User: The target is an HTH marR-type domain-containing protein: MHDPAAQWPLGRLLSAAARAVEREWDERLRAVGLSHAALVAIDILLRTGPTGADTIARTARVQPQTMSRTLERAERDGLVARTAHPEDRRRRVVSVTADGRRAWETAQHIEREVLPEDEGLRERLTALLHSSTD

The starting binder is an antibody Fv: VH: QVQLVQSGAEVKKPGASVKVSCKASGYTFTFVAINWMRQAPGQGLEWMGWIHPLDGLKTYADKFQGRVTFTLDTSISTAYMELSRLRSDDTAVYYCARMGYDVESMEYVTIWGQGTLVTVSS VL: DVVMTQSPLSLPVTLGQPASISCRSSQSLEDSNGNSLLHWYLQKPGQSPQLLIYEVSRRASGVPDRFSGSGSGTDFTLKISRVEAEDVGVYYCMQEILITYTFGQGTKLEIK

Predicted complex (target, then binder):
Amino acid sequence: MHDPAAQWPLGRLLSAAARAVEREWDERLRAVGLSHAALVAIDILLRTGPTGADTIARTARVQPQTMSRTLERAERDGLVARTAHPEDRRRRVVSVTADGRRAWETAQHIEREVLPEDEGLRERLTALLHSSTD
Amino acid sequence: QVQLVQSGAEVKKPGASVKVSCKASGYTFTFVAINWMRQAPGQGLEWMGWIHPLDGLKTYADKFQGRVTFTLDTSISTAYMELSRLRSDDTAVYYCARMGYDVESMEYVTIWGQGTLVTVSS
Amino acid sequence: DVVMTQSPLSLPVTLGQPASISCRSSQSLEDSNGNSLLHWYLQKPGQSPQLLIYEVSRRASGVPDRFSGSGSGTDFTLKISRVEAEDVGVYYCMQEILITYTFGQGTKLEIK
């Protein structure tokens, strides 16, 4: 007796697998009080250092008001801090707190537990992304 | 391997300007802020400011406001620091650095350029 | 502006003895969660500065456990339990607040 999903077209199998991984990630992240949206914002900030909300939104490829709501929640949760830029008080600069960094680290461990690194899988997925040009 | 390679030593007269370059390799230049520091002979470190290549956001330390300018050429992954109206007490080694948390190692890491000696003398 | 004051500025130490360096800030470095962004660097002779301690008490990778940091608010301390010859150099505290950085004046550690 075989798993019925093994007989699916490869594209359907890929989509179903991606959704399954995302559900497990969401479930595990929710348990530690972190959303995918907050994780994306914090990941960008850890890589770039402090920057403006509009830059975070562009990098994450989300609308400015969506990012604004994400950052408001993250700030309320103590994961980021928003300060006025010392040279331009109209601009707000966002930075990650020590707690935000630690939450991000926890999320990285969760991601590796849910989908362990696999060099062969990474190579194949990357190749698919390059071949899917519009 | 992340590297920051700076331009060579310079000798300038008082009143002139100097422009120090910092070429980055081994990472995505546009994603990480570049800090500038200097150290006069026998003296401590001074932070001069930073510039973020992603959006051009920059901050200058108060001491250098009005005399220092940070610029970028993202096509060659290079940051520049220009200091104007040079004085003899601007003689120092100038450093570029990326500082702070490194997501790849999950550690705080600093990478400094090799330094550029700028000598201001008449 | 935040001012960082180190003490002492010159620290001669006998090999194998403990050393202690103080750093004081003109304002609290604590965020709303009680964390302080206070870091320690060592610049050995002829080298670029290297990170020793970050966030008050966390050792950077490769830093021996004879180095420890402590403190909160405005007062911070770096300790070396047993000074070795390789510890010679200038120690800087550095604060990170309001997206700016400030170094202390430095403490030159020398072997007597």
């Amino acid at each position: 007796m075989h798993d019925p999903a093994a007989q699916w077209p490869l594209g359907r199998l890929l989509s179903a697998a991606a959704r399954a991984v995302e559900r497990e990630w969401d479930e595990r992240l929710r348990a530690v009080g972190l959303s995918h949206a907050a994780l994306v914002a914090i990941d960008i900030l850890l890589r770039t250092g402090p920057t403006g909300a509009d830059t975070i939104a562009r990098t994450a490829r989300v609308q400015p008001q969506t990012m604004s709501r994400t950052l408001e929640r993250a700030e309320r949760d103590g994961l980021v801090a928003r300060t006025a830029h010392p040279e331009d008080r109209r601009r707000r600069v966002v930075s990650v707190t020590a707690d935000g960094r630690r939450a991000w680290e926890t999320a990285q461990h969760i991601e590796r537990e849910v989908l362990p690194e696999d060099e062969g899988l990474r190579e194949r997925l990357t190749a698919l992304l390059h071949s899917s040009t519009d | 391997q992340v590297q920051l390679v700076q331009s060579g030593a310079e000798v300038k007269k008082p009143g002139a300007s100097v422009k120090v370059s910092c070429k980055a390799s081994g990472y995505t230049f546009t994603f990480v802020a570049i800090n500038w520091m200097r150290q006069a002979p026998g003296q401590g470190l001074e932070w001069m400011g930073w510039i973020h290549p992603l959006d051009g956001l920059k901050t200058y330390a108060d001491k250098f406001q009005g005399r220092v300018t940070f610029t970028l050429d993202t096509s060659i992954s290079t940051a520049y620091m220009e200091l104007s109206r040079l004085r003899s007490d601007d003689t120092a080694v100038y450093y570029c650095a990326r500082m702070g948390y490194d997501v790849e190692s999950m550690e705080y890491v600093t990478i400094w350029g090799q330094g550029t000696l700028v000598t201001v003398s008449s | 502006d935040v001012v960082m004051t180190q003490s002492p500025l010159s620290l001669p130490v006998t090999l194998g003895q403990p050393a202690s360096i103080s750093c004081r800030s003109s304002q609290s470095l604590e965020d709303s969660n009680g964390n302080s962004l206070l870091h320690w660097y060592l610049q050995k002779p002829g080298q670029s500065p290297q990170l020793l301690i970050y966030e008050v008490s966390r050792r950077a990778s490769g830093v021996p456990d004879r180095f420890s940091g402590s403190g909160s608010g405005t007062d911070f301390t770096l300790k070396i339990s047993r000074v070795e010859a390789e510890d010679v150099g200038v120690y800087y505290c550095m604060q990170e607040i309001l997206i700016t950085y400030t170094f202390g004046q430095g403490t030159k550690l020398e072997i007597k």

Where do they meet?

Advisor: The heavy chain covers target Leu46 to Thr55 and the helix bearing Arg101 and Trp104. The light chain meets that helix around Asp99 and Arg102, and also touches target Pro50 and Val93. Numbering is sequential along each chain, without an antibody scheme. All structures and binding effects here are predicted, not measured.

User: What does heavy-chain Y101F do in the first trial?

Advisor: It ranks far worse than the start, which remains the working design. The tyrosine lies against target Leu46, Arg101, Trp104 and Glu105, hydrogen-bonding to the last. With phenylalanine, no reliable binding arrangement emerges. The hydroxyl seems to matter, though the loss cannot be pinned on that particular bond.

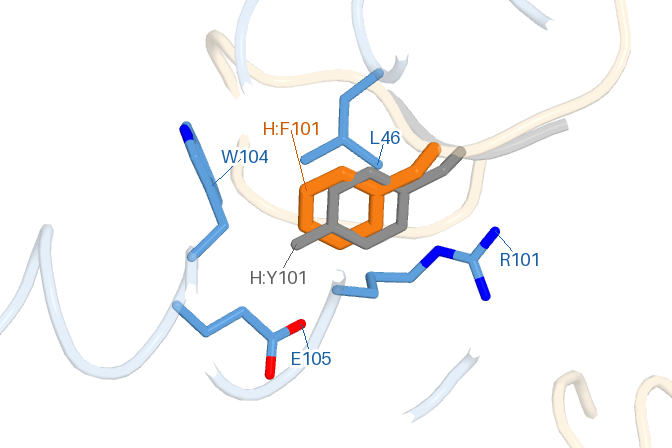
Heavy-chain Y101F, old side chain gray and new orange, with target Leu46, Arg101, Trp104 and Glu105 in blue. The close-ups each come from a single predicted structure, whose polar contacts are dashed; the description keeps to bonds found in a majority of the models.

User: How about heavy-chain F31E+V32G?

Advisor: The pair is predicted to bind more tightly and enters the working design. Heavy-chain Phe31 makes a backbone hydrogen bond to target Thr48, whereas glutamate rests against target Arg47 and forms a salt bridge. Heavy-chain Val32 only grazes those residues, while glycine bonds backbone to backbone with Arg47. Charge pairing and a closer approach may both help, but neither swap is isolated.

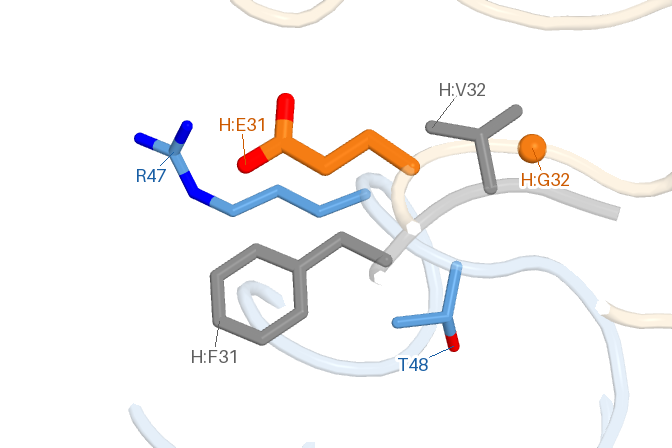
Heavy-chain F31E+V32G beside target Arg47 and Thr48.

User: And heavy-chain G32Y + light-chain I99T?

Advisor: That is a large predicted loss. Tyrosine gives up glycine's bond to target Arg47, and heavy-chain Glu31 stops packing there. Of isoleucine's target partners, Pro50, Pro86 and Val93, the smaller, polar threonine retains only Pro50. Crowding, reduced hydrophobic contact or both could be responsible.

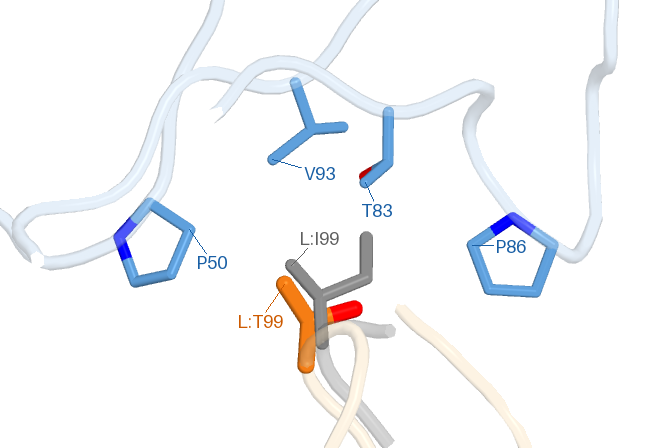
Light-chain I99T with target Pro50, Thr83, Pro86 and Val93.

User: What happens with light-chain E55Q?

Advisor: It is predicted to bind far more weakly. Glutamate forms salt bridges with target Arg101 and Arg102, which neutral glutamine scarcely touches. Hydrogen bonds to target Gly78, His85 and Glu87 vanish elsewhere too. Since the two side chains are similar in size, the negative charge is probably what counts.

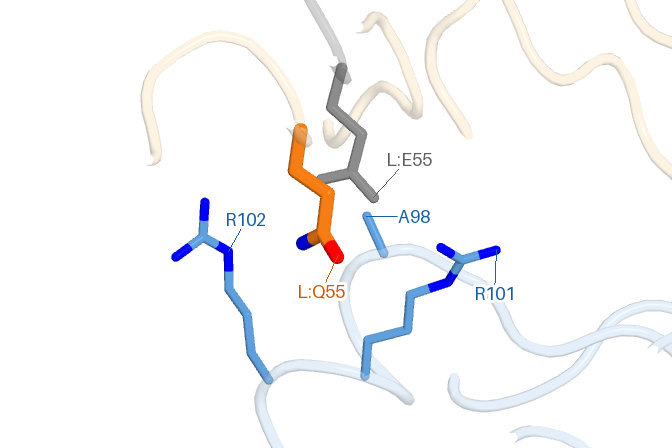
Light-chain E55Q near target Ala98, Arg101 and Arg102.

User: How does heavy-chain H52N fare?

Advisor: It ranks better and is carried forward. Histidine touches target Thr48 and Gly49 and hydrogen-bonds to the Thr48 backbone. Asparagine bonds to the backbones of both Thr48 and Pro50, and heavy-chain Trp50 now settles against that target proline. A compact amide appears to fit this loop better than a ring.

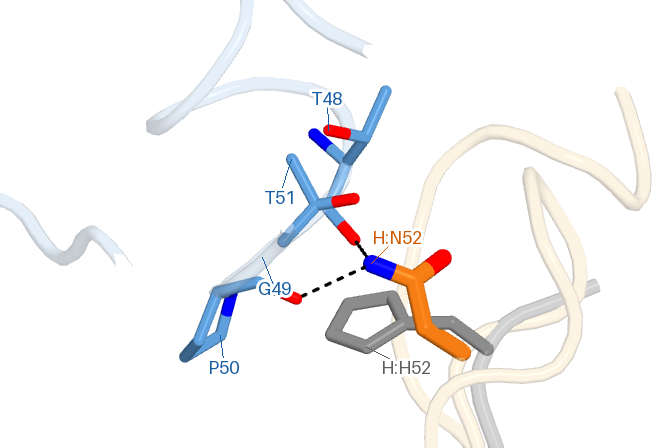
Heavy-chain H52N alongside target Thr48, Gly49, Pro50 and Thr51.

User: What about heavy-chain N52D + light-chain I99V?

Advisor: The combination is far inferior by the score. Asparagine's backbone bonds and isoleucine's contacts with target Pro50 and Val93 give way to a complex that cannot be modelled with confidence. This trial alone cannot divide the blame.

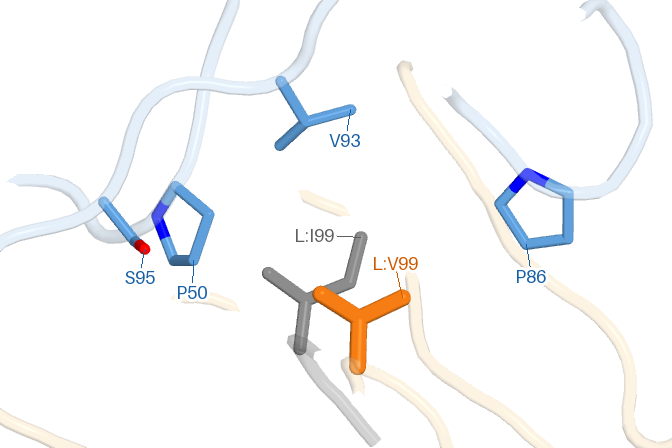
Light-chain I99V, overlaid on the earlier design's pose, with target Pro50, Pro86, Val93 and Ser95.

User: And heavy-chain E104L?

Advisor: It is predicted to be harmless, but brings no gain and is not kept. The salt bridge to target Arg47 goes, while leucine's backbone bonds to target Arg112. Elsewhere, heavy-chain Tyr101 loses target Glu105, and new hydrogen bonds reach target Thr48 and Gly49. These shifts may cancel out.

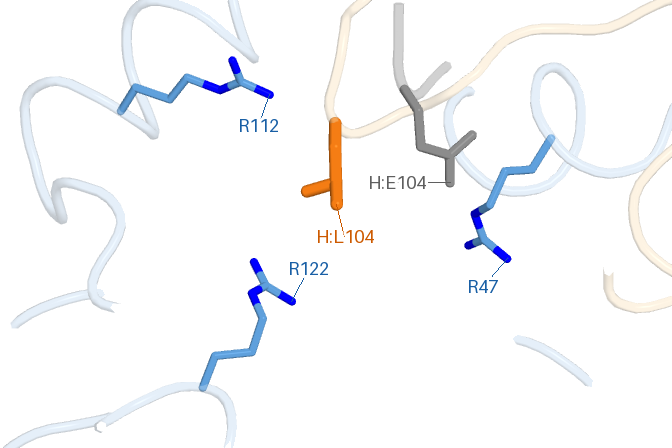
Heavy-chain E104L with target Arg47, Arg112 and Arg122.

User: What does heavy-chain N52D do alone?

Advisor: It ranks far worse, again without a dependable pose, so this swap suffices for a large predicted loss. Asparagine can donate hydrogen bonds to the backbone at target Thr48 and Pro50. Aspartate's side chain cannot, and probably puts a negative charge beside carbonyl oxygens.

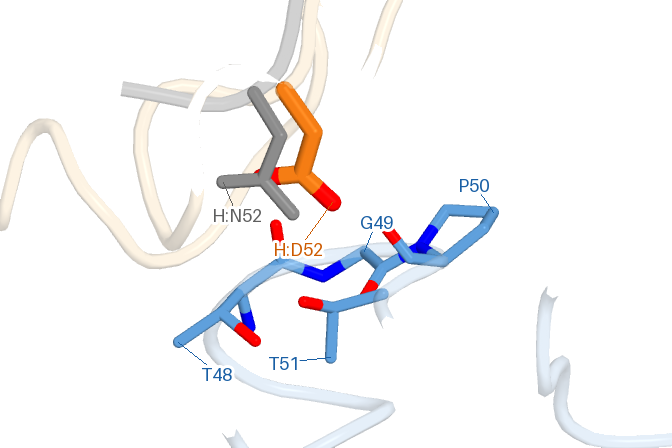
Heavy-chain N52D, overlaid on the earlier design's pose, with target Thr48 through Thr51.

User: How about heavy-chain D55N?

Advisor: It is predicted to bind more weakly. Both residues hydrogen-bond to target Thr51 and Thr55 and sit against the latter, and heavy-chain Tyr60 even gains contact with target Glu87. The contacts leave this loss unexplained.

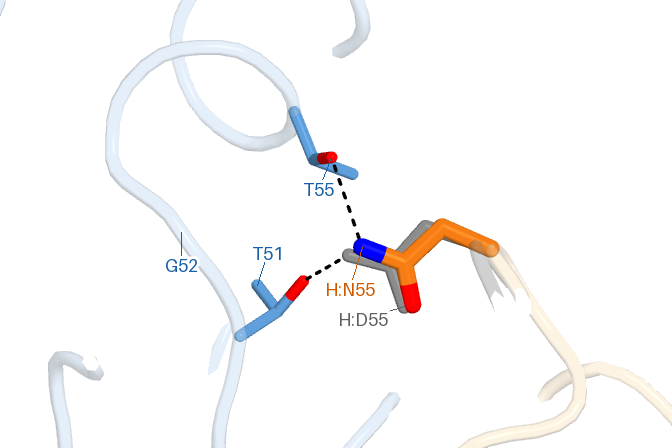
Heavy-chain D55N beside target Thr51, Gly52 and Thr55.

User: What comes of light-chain N33T+Y54R?

Advisor: It ranks about level, so the working design stands. Threonine preserves asparagine's hydrogen bond to target Asp99, but touches target Gly78 instead of bonding to it. Light-chain Tyr54 merely brushes target Arg101, and its replacement finds no steady partner. A new salt bridge from light-chain Arg58 to target Glu105 yields no net advantage.

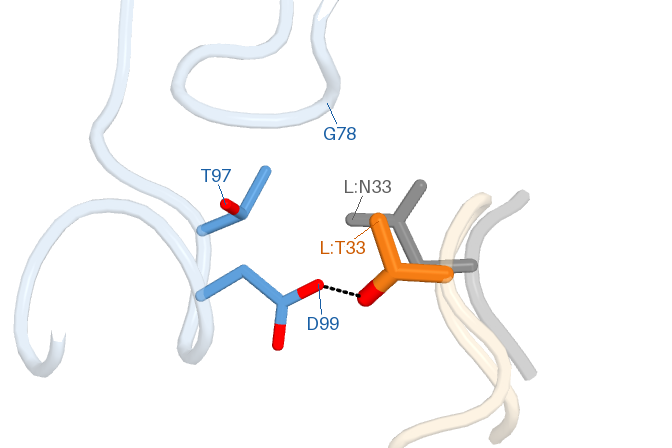
Light-chain N33T near target Gly78, Thr97 and Asp99.

User: And heavy-chain V103L?

Advisor: Predicted binding hardly changes, and valine stays. Leucine still meets target Arg47 and Trp104, trading Leu46 for Asp43. The heavy chain loses its bond to target Glu105 and a salt bridge to Arg47, perhaps offset by new bonds to the target backbone at Leu46 and Gly49.

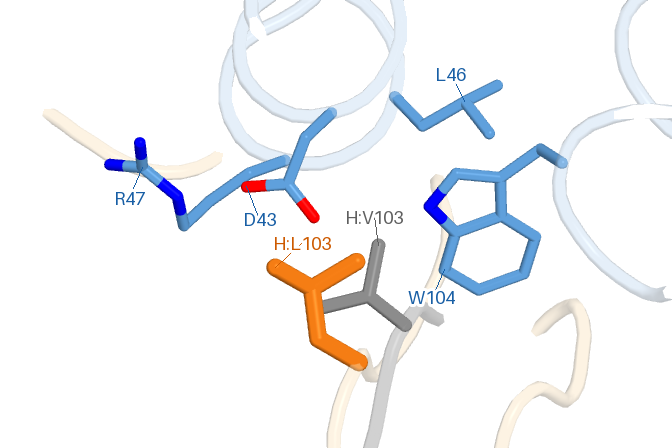
Heavy-chain V103L among target Asp43, Leu46, Arg47 and Trp104.

User: How does heavy-chain G32D+L54E fare?

Advisor: The predicted loss is large. Aspartate maintains glycine's backbone bond to target Arg47, but heavy-chain Glu31 no longer rests there. Leucine touches target Thr48 and Thr55, glutamate only Thr48. Bulk replacing glycine or charge replacing a hydrophobic contact could each be costly.

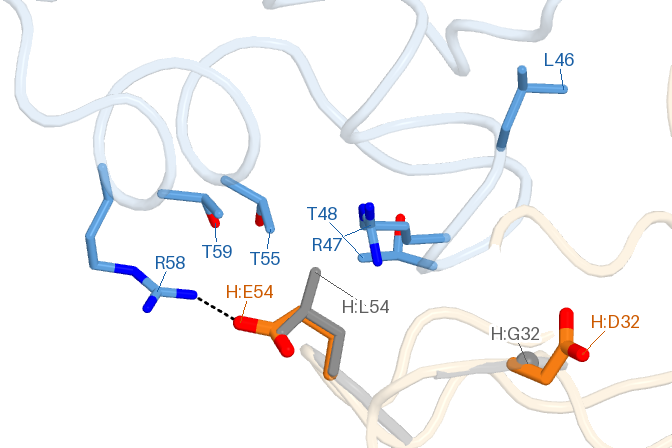
Heavy-chain G32D+L54E with target residues including Arg47, Thr48 and Thr55.

User: What about heavy-chain E31D?

Advisor: It is roughly equal by the score, so glutamate remains. In the working design, glutamate lies against target Arg47 without its earlier salt bridge, and the shorter aspartate only skims Arg47 and Thr48. That packing apparently contributes little.

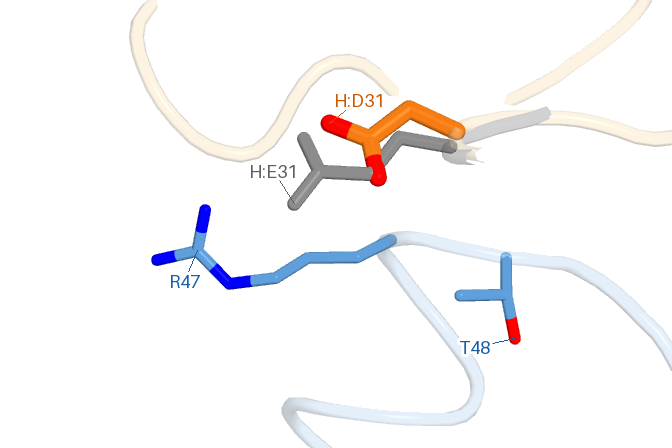
Heavy-chain E31D beside target Arg47 and Thr48.

User: And light-chain R58K?

Advisor: The swap ranks about the same and is not adopted. Arginine sits near target Arg102, and lysine near both Arg101 and Arg102. Both are positive, so any repulsion presumably persists.

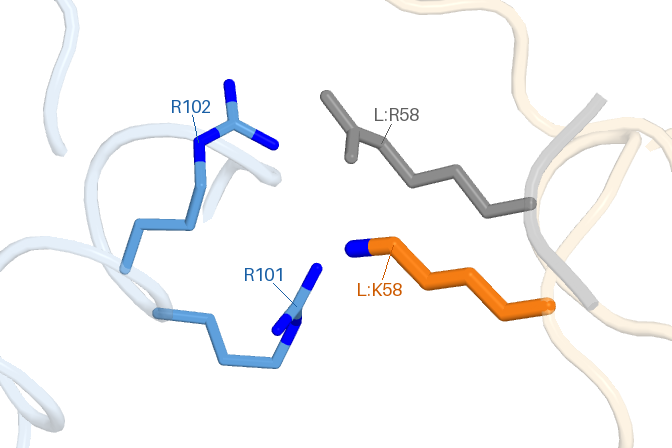
Light-chain R58K near target Arg101 and Arg102.

User: Which design ranks best overall?

Advisor: The one carrying heavy-chain F31E+V32G+H52N, which ranks far better than the start and has a confidently predicted interface: VH: QVQLVQSGAEVKKPGASVKVSCKASGYTFTEGAINWMRQAPGQGLEWMGWINPLDGLKTYADKFQGRVTFTLDTSISTAYMELSRLRSDDTAVYYCARMGYDVESMEYVTIWGQGTLVTVSS VL: DVVMTQSPLSLPVTLGQPASISCRSSQSLEDSNGNSLLHWYLQKPGQSPQLLIYEVSRRASGVPDRFSGSGSGTDFTLKISRVEAEDVGVYYCMQEILITYTFGQGTKLEIK

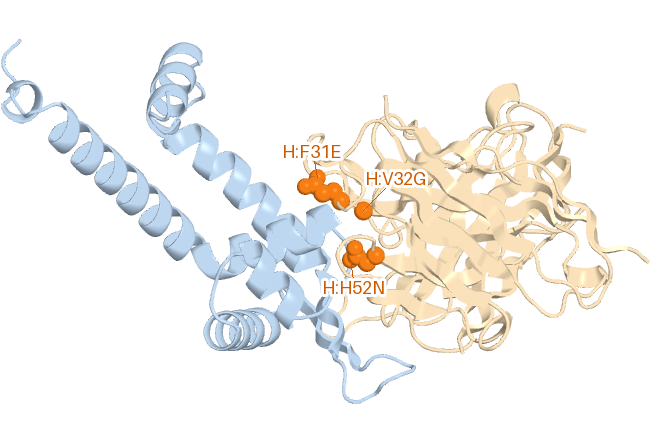
The final complex, target pale blue and binder pale orange, with side chains that differ from the start as orange spheres.

User: What does this target want from a binder?

Advisor: Along target Arg47 to Thr55, the predictions favor an amide donor at heavy-chain 52 and aspartate at heavy-chain 55, plus an acidic residue at heavy-chain 31 paired with glycine at 32. Against the helix bearing target Arg101 and Arg102, they favor tyrosine at heavy-chain 101 and a negative charge at light-chain 55. Hydrophobic heavy-chain Leu54 and light-chain Ile99 look worth keeping, though the evidence comes only from paired swaps. Heavy-chain 103 and 104 and light-chain 33, 54 and 58 tolerate the replacements tried.

The predictions argue against aspartate at heavy-chain 52, removing the hydroxyl of heavy-chain Tyr101, neutralizing position 55 in either antibody chain and, less certainly, enlarging heavy-chain Gly32.